# Side-chain requirements of a minibinder for a bacterial transposase

Target sequence: MSAHKKKKKHEKKMKKLMRKYYEENRDGYWEGVLANFKDEAKAEGIAEGIAIGEAKAKAEAKAEVRKILLAAARTLLAEGMDRLKVQHYTQLTDAEMASICEVN

Starting binder sequence: EELEEEMKELAKEAKKFPDNPKIVQIVRAMKILRGEYREAKKKGDKEDAKGVRNLLRILIAALKILIKKEEKKKEKEE

Folding the sequences together gives this model.
């Protein structure tokens, strides 16, 4: 079916574009979020002055989100959530799942 | 739609516990991922949006547990 193939090919292409966009242009949304989190103040569009300094902060924020996701998954597993469900939703590797589960 | 409303309510409740670093960090991550979710939906990238939504559901569930634990502590102080 032509429409089915076209949709799948489009989705693959969009994923590649999104990845490139994040790697090259990580400051559009992150600028607002970082301003909001730093002061817990209202997020404001910042006209300038954050592009270079905040690119470094954006990379750190992404790594921080990953660490927070691991801690959140650990909390859920401790409360009895299904391990396979947690792994499915987080896309954590088997090694990461082992590190936050009981290691046997 | 309902996901965003739930996140708003949880973020509002989370502000009651600014001294809990896990709650603060989850709210930060949740807001970051909410932006990614909206961007993915705006661009029609349904696979990316689904992946981000799944991450948000994990953060929401963990946040609920932590807030409930903090509320229990607060009740004892009253």
């Amino acid at each position: 079916m032509s429409a089915h193939k076209k949709k799948k090919k489009h989705e693959k292409k969009m994923k590649k574009l999104m990845r490139k966009y994040y790697e090259e242009n990580r400051d559009g949304y992150w600028e607002g979020v970082l301003a909001n989190f730093k002061d817990e103040a209202k997020a404001e569009g910042i006209a300038e002055g954050i592009a270079i300094g905040e690119a470094k902060a954006k990379a750190e924020a992404k790594a921080e989100v990953r660490k927070i996701l691991l801690a959140a998954a650990r909390t859920l597993l401790a409360e009895g959530m299904d391990r396979l469900k947690v792994q499915h939703y987080t896309q954590l590797t088997d090694a990461e799942m082992a590190s936050i589960c009981e290691v046997n | 739609e309902e996901l965003e409303e739930e996140m708003k309510e949880l973020a509002k409740e989370a502000k009651k516990f600014p001294d809990n670093p896990k709650i603060v960090q989850i709210v930060r991550a949740m807001k970051i991922l909410r932006g990614e979710y909206r961007e993915a939906k705006k661009k029609g990238d349904k696979e990316d949006a689904k992946g981000v939504r799944n991450l948000l559901r994990i953060l929401i569930a963990a946040l609920k547990i932590l807030i409930k634990k903090e509320e229990k502590k607060k009740e004892k102080e009253e």

The target is a transposase from Candidatus Anaerobiospirillum pullistercoris, possibly a single domain of it. Helices 2 and 3 of the 78-residue binder cover a mostly helical site. Target V65, I68, L69, A72 and L76 form a hydrophobic strip, with E64 and E79 near its ends and Y89 and T90 alongside.

All structures are modeled, and every statement about binding is a prediction drawn from those models, not a measurement. Each candidate mutates the working design, meaning the best binder so far, and is compared with it.

## The hydrophobic strip and its borders

The first candidate carries L55K, replacing a helix 3 leucine that rests against target L69 and T90. Predicted affinity increases, and this becomes the working design. The pose shifts, but the lysine keeps both partners. Its long methylene chain may substitute for leucine while the amine suits the polar edge of the site, although the contacts alone do not explain the gain.

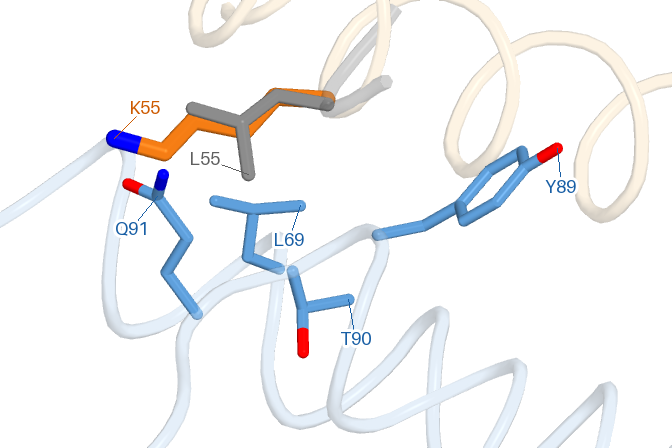
L55K beside target L69, Y89, T90 and Q91, with the old side chain in gray, the new one in orange and target residues in blue. In every panel, a dashed line is a polar contact in that particular model; the discussion ignores those that don't recur across predictions.

On helix 2, A29I enlarges an alanine that contacts target I68. The mutation is expected to reduce affinity. The isoleucine reaches target E64, V65 and I68, but the pose moves and binder I32 loses target V65. A branched side chain probably wedges apart helices that already lie close together.

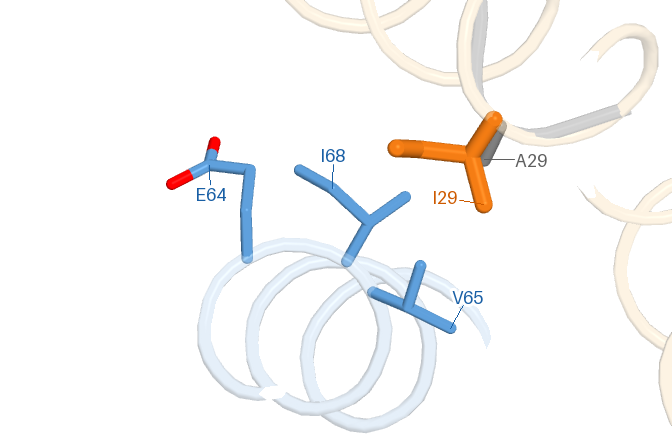
Overlay of A29I near target E64, V65 and I68.

The next candidate combines L33I, E36I, I65M and K69V. Binder L33 contacts target V65, binder E36 grazes target K62, and binder I65 and K69 meet target E79, the lysine through a salt bridge. The predicted effect is strongly negative, and no reliable complex is obtained. Valine cannot form that salt bridge, which may contribute, but the mutations cannot be judged separately.

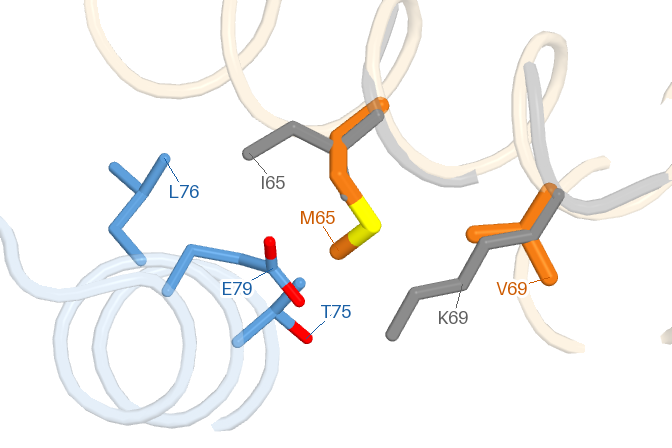
Overlay of I65M and K69V near target T75, L76 and E79.

I32L exchanges isomers at a position touching target A61 and V65. It is predicted to be neutral. Leucine retains target V65 and gives up target A61, suggesting that the latter contact matters little.

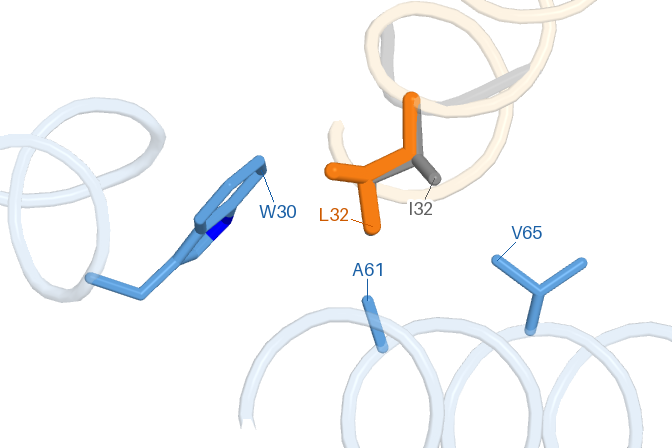
Overlay of I32L with target W30, A61 and V65.

Q25N shortens a glutamine that lies against target I68. Predicted affinity is essentially unchanged. Asparagine still reaches that residue, so the extra methylene seems dispensable. Binder I32 again loses target A61 without evident cost.

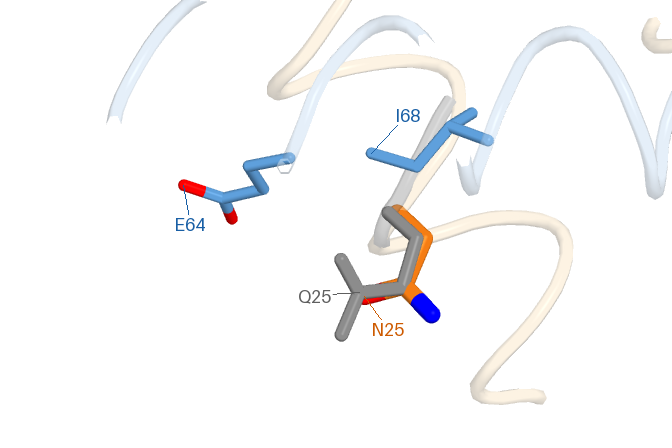
Q25N beside target E64 and I68.

Q25I, L33F, K55V and A62W are introduced together. The original residues contact, in order, target I68, V65, L69 with T90, and A72 with L76. Predicted affinity decreases sharply, with no dependable binding mode. Tryptophan is a plausible cause, since it replaces a methyl group facing the target helix, but the other mutations may share responsibility.

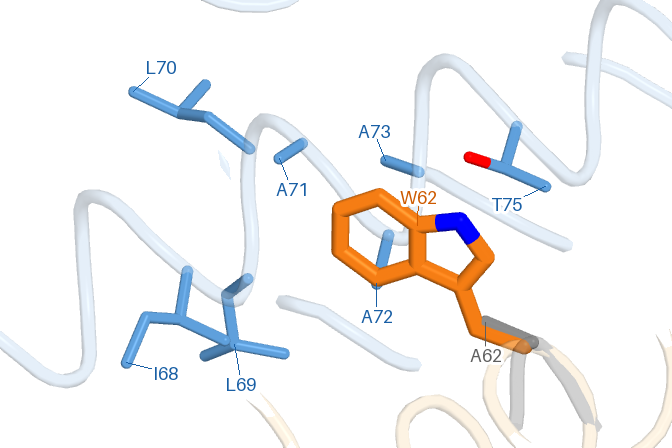
Overlay of A62W with target I68, L69, A71, A72 and T75.

## The flanks at target E64, E79 and Y89

One candidate brings together R28K, E36R, K55Q and K69N. Binder R28 and K69 form salt bridges with target E64 and E79, respectively. Binder E36 skims target K62, and binder K55 lies on target L69 and T90. The set is predicted to be deleterious. In a shifted pose, K28 preserves its salt bridge, but R36 and N69 have no steady partner and Q55 retains only target L69. Binder A61 also leaves target L76. These losses along helix 3 may account for the decline.

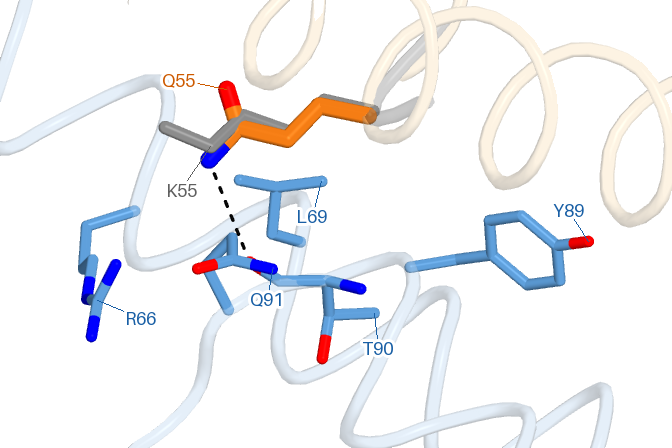
K55Q among target R66, L69, Y89, T90 and Q91.

N54W replaces an asparagine that sits against target Y89. The predicted effect is negative. The tryptophan meets the same tyrosine and finds no further partner, while binder K55 loses target T90. Pairing aromatic rings can be favorable, but here the bulk appears to disturb the neighboring contact.

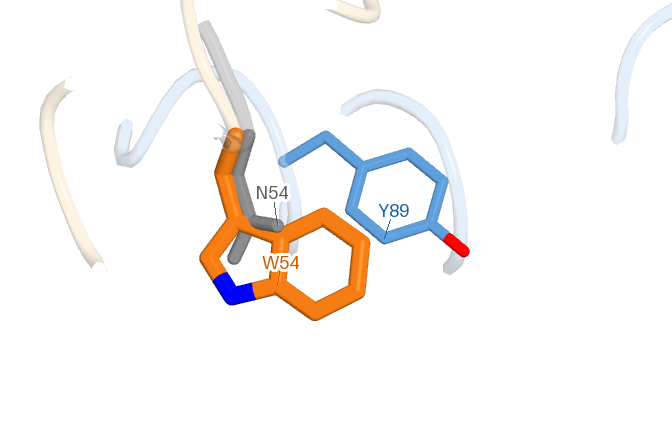
N54W next to target Y89.

L59D, A61L and K69R alter helix 3 residues that contact target L69, L76 and E79, respectively. Together they are expected to reduce affinity greatly, and the binder cannot be placed with confidence. Burying an aspartate against the hydrophobic strip is the likeliest problem, because a carboxylate is costly to strip of water, although that mutation is not tested alone.

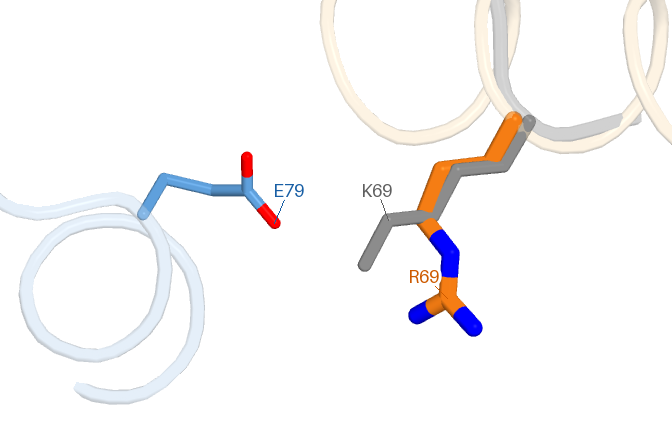
Overlay of K69R near target E79.

Another candidate contains R28N, R57I, I65F and K69Y. Binder R28 and K69 supply the salt bridges to target E64 and E79, binder I65 also touches target E79, and binder R57 has no stable partner. Predicted affinity decreases. F65 stays against target E79 and I57 brushes target Y89, but N28 and Y69 are disengaged. Binder K55 also approaches the like-charged target R66. Poorer charge complementarity is a reasonable explanation.

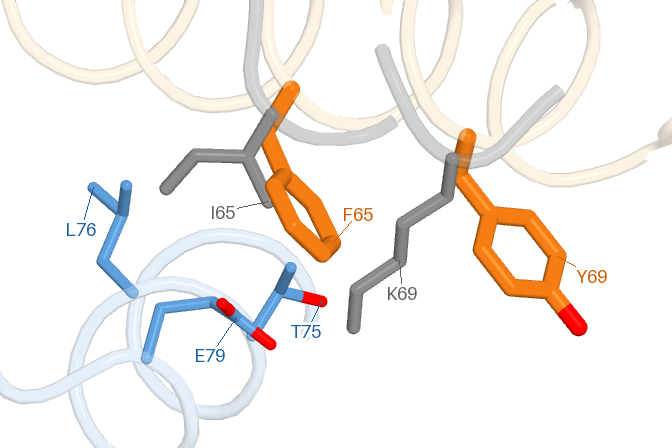
I65F and K69Y beside target T75, L76 and E79.

A29V, L33F and L59F enlarge residues contacting target I68, V65 and L69, respectively, and are accompanied by R57K at an unengaged position. The combination is predicted to be deleterious. V29 adds target V65, F33 keeps it, K57 reaches target Y89, and F59 spans target I68, L69 and A72. However, binder I32 loses target A61 and V65. As with A29I, added bulk may displace existing packing.

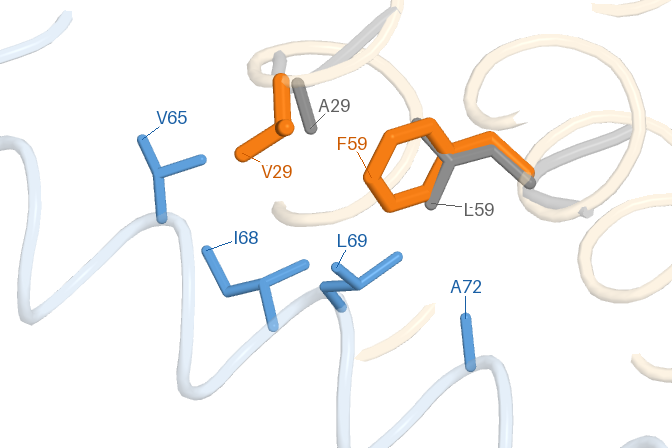
Overlay of L59F and A29V with target V65, I68, L69 and A72.

## The helix 2 face and the middle of helix 3

K22Q, Q25D, I26T and E36W all lie on helix 2. Binder K22 has no steady contact, Q25 rests on target I68, I26 only grazes that residue, and E36 grazes target K62. This candidate is expected to enhance affinity, and all its mutations are carried forward. Q22 hydrogen bonds to target T75 and the backbone of target A71, while W36 covers target A61, K62 and V65. T26 remains marginal, and D25 keeps target I68 but sits near the like-charged target E64. The gain plausibly comes from extending the interface at both ends of the helix, though no single mutation can be credited.

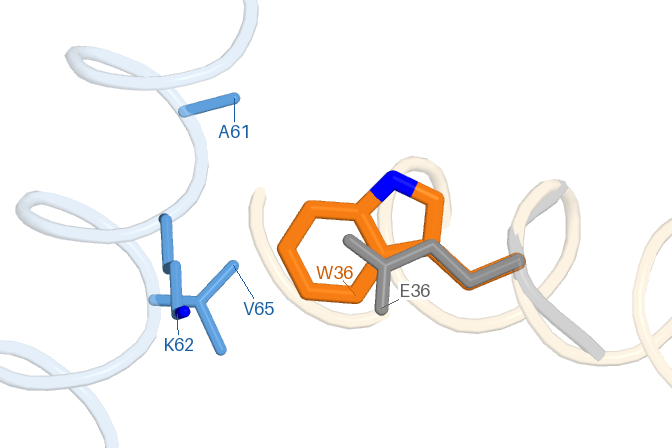
E36W with target A61, K62 and V65.

D25M replaces the aspartate lying on target I68 and close to target E64. The predicted effect is negligible, so D25 stays. Methionine keeps the I68 contact in a shifted pose and removes the like-charge pairing. That repulsion may be weak, or its relief may be offset by the shift.

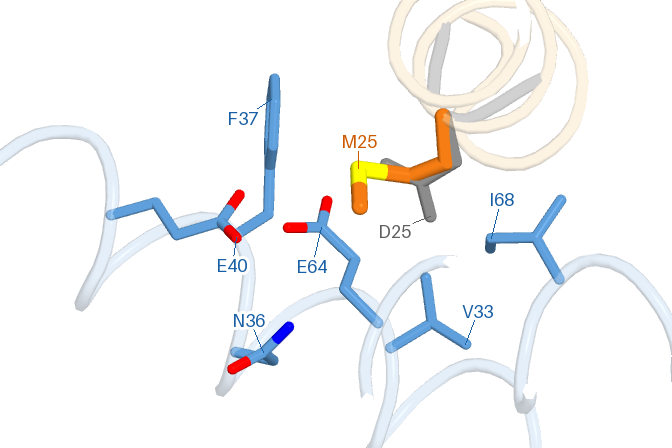
Overlay of D25M near target F37, E40, E64 and I68.

T26Y, I58L and I65K come next. Binder T26 lightly touches target I68, binder I58 sits among target L76, Y89 and T90, and binder I65 contacts target T75 and E79. They are expected to reduce affinity. Y26 lies across target I68, A71 and A72, hydrogen bonding to the backbone of both alanines. L58 adds target A72 and V86, and binder K65 meets target L76 and E79. Meanwhile binder Q22 loses its hydrogen bonds and binder L59 loses target L69, so the new contacts seem to displace more useful ones.

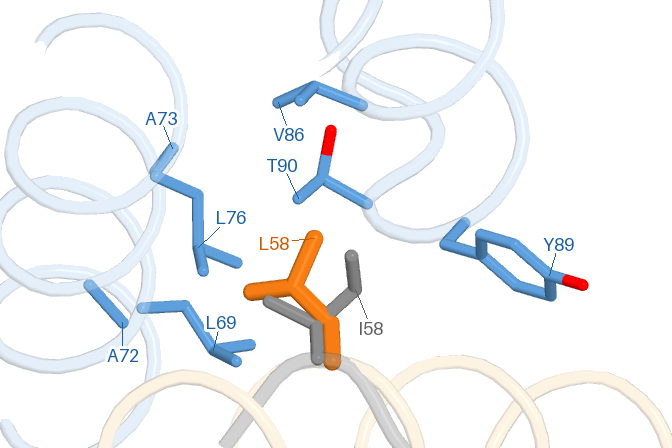
I58L among target L69, A72, L76, V86, Y89 and T90.

D25W, N54F, K55T and I58Y form one candidate. Binder D25 contacts target I68, while the helix 3 residues collectively cover target L69, L76, Y89 and T90. The predicted effect is severely negative, and modeling yields no trustworthy arrangement. Crowding by the new rings around target Y89 is possible and would agree with N54W, but the cause remains unresolved.

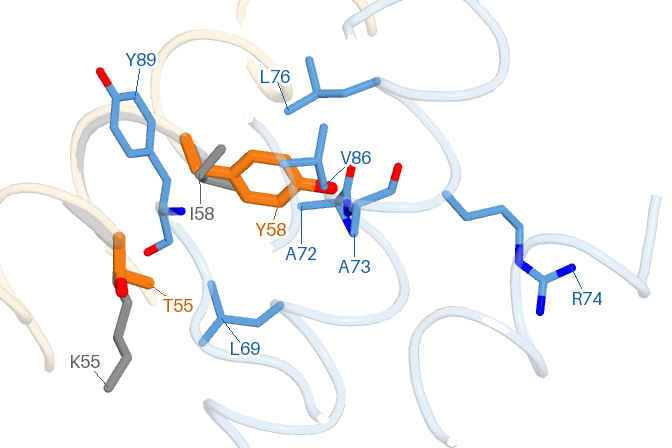
Overlay of I58Y and K55T with target L69, A72, L76, V86 and Y89.

## Alanine positions and the binder's periphery

A29G and A61E replace binder alanines touching target I68 and L76, respectively, and come with E78N at the unengaged C-terminus. The set is predicted to be beneficial and enters the working design. G29 and E61 only skim their former partners, N78 stays free, and binder L59 gains target I68. Glycine may let the helices settle closer, consistent with the results for larger residues at position 29, but its effect is not isolated.

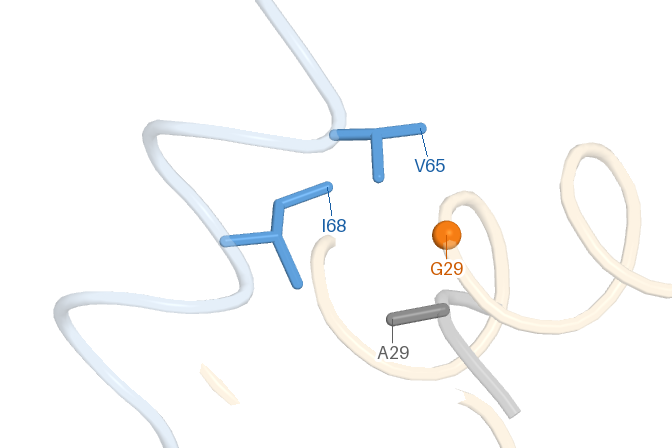
A29G beside target V65 and I68.

D25A, R28T, L59Q and A62L are then combined. Binder D25 contacts target I68, R28 pairs with target E64, L59 lies on target I68 and L69, and A62 faces target A72 and L76. Predicted affinity decreases steeply, and no credible complex emerges. Removing a salt bridge, making position 59 polar and enlarging position 62 could each contribute.

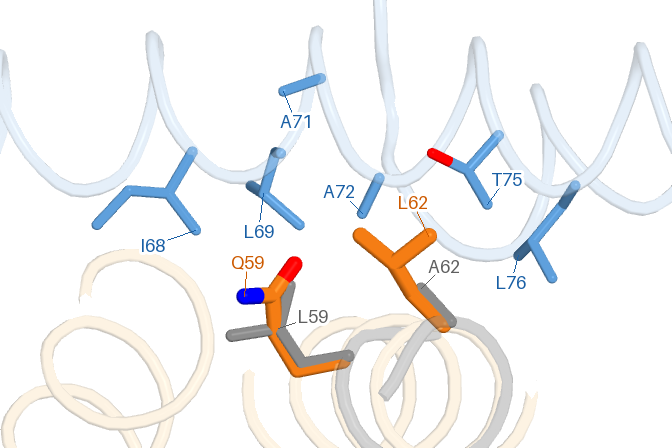
Overlay of A62L and L59Q with target I68, L69, A72, T75 and L76.

K69R, now on its own, replaces the lysine paired with target E79. It is predicted to be neutral, and lysine is retained. Arginine forms the same salt bridge, so either cation appears adequate. This points to L59D or A61L as the source of the earlier decline, although the background has since changed.

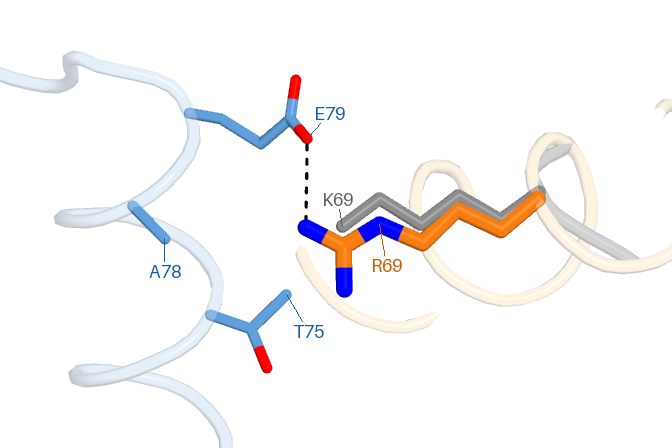
Overlay of K69R with target T75, A78 and E79.

E1S changes the N-terminal residue, which has no stable contact with the target. Predicted affinity increases, and the mutation is kept. Serine makes no steady contact either, so the interface offers no explanation.

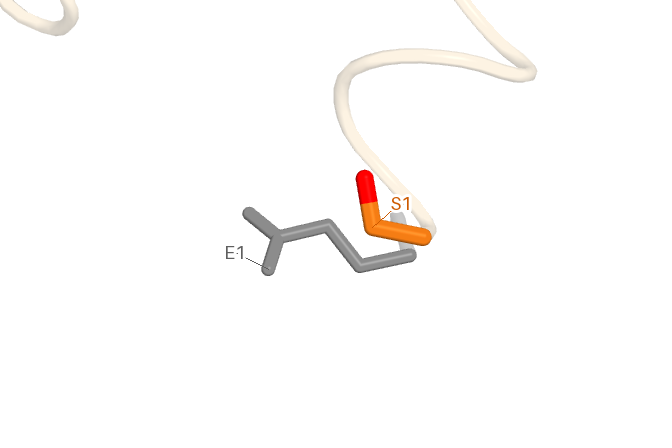
E1S, with no target residue near enough to be drawn.

## The assembled interface

The best design overall carries E1S, K22Q, Q25D, I26T, A29G, E36W, L55K, A61E and E78N. Its predicted affinity is far higher than that of the starting binder, and its interface is modeled with confidence. In this model, binder K55 also contacts and hydrogen bonds to target Q91, and binder R57 rests against target Y89.

Final binder sequence: SELEEEMKELAKEAKKFPDNPQIVDTVRGMKILRGWYREAKKKGDKEDAKGVRNKLRILIEALKILIKKEEKKKEKEN

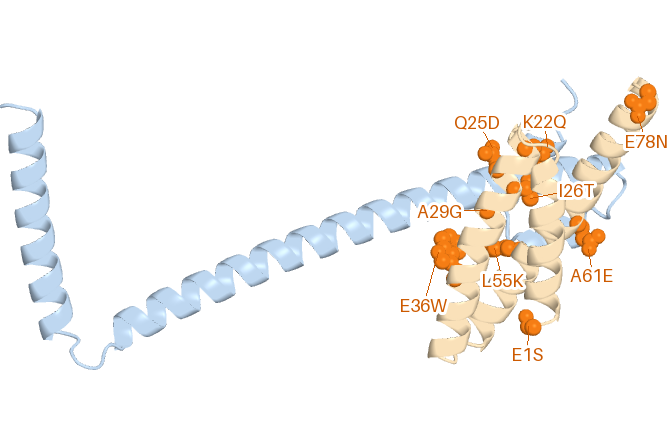
The final complex, with the target in pale blue, the binder in pale orange and side chains that differ from the start as orange spheres.

The predictions favor medium-sized aliphatic residues over the hydrophobic strip. Binder I32 and L33 cover target V65, L59 covers target I68 and L69, and I58 fits among target L76, Y89 and T90, while binder I65 lies along target T75 and E79. Small residues are favored at binder positions 29 and 62, where the helices approach closely, although position 62 is varied only in combination.

At the edges, the models favor lysine at binder position 55 and cations at 28 and 69, opposite target E64 and E79. Binder Q22, hydrogen bonded to target A71 and T75, and binder W36, spread over target A61, K62 and V65, are supported as part of a group. Position 25 tolerates several side chains that reach target I68.

The predictions disfavor branching at binder position 29 and tryptophan at 54. Less directly, they argue against bulk at 62, polar residues at 59, loss of the flanking salt bridges, and larger side chains that gain contacts by displacing those of their neighbors.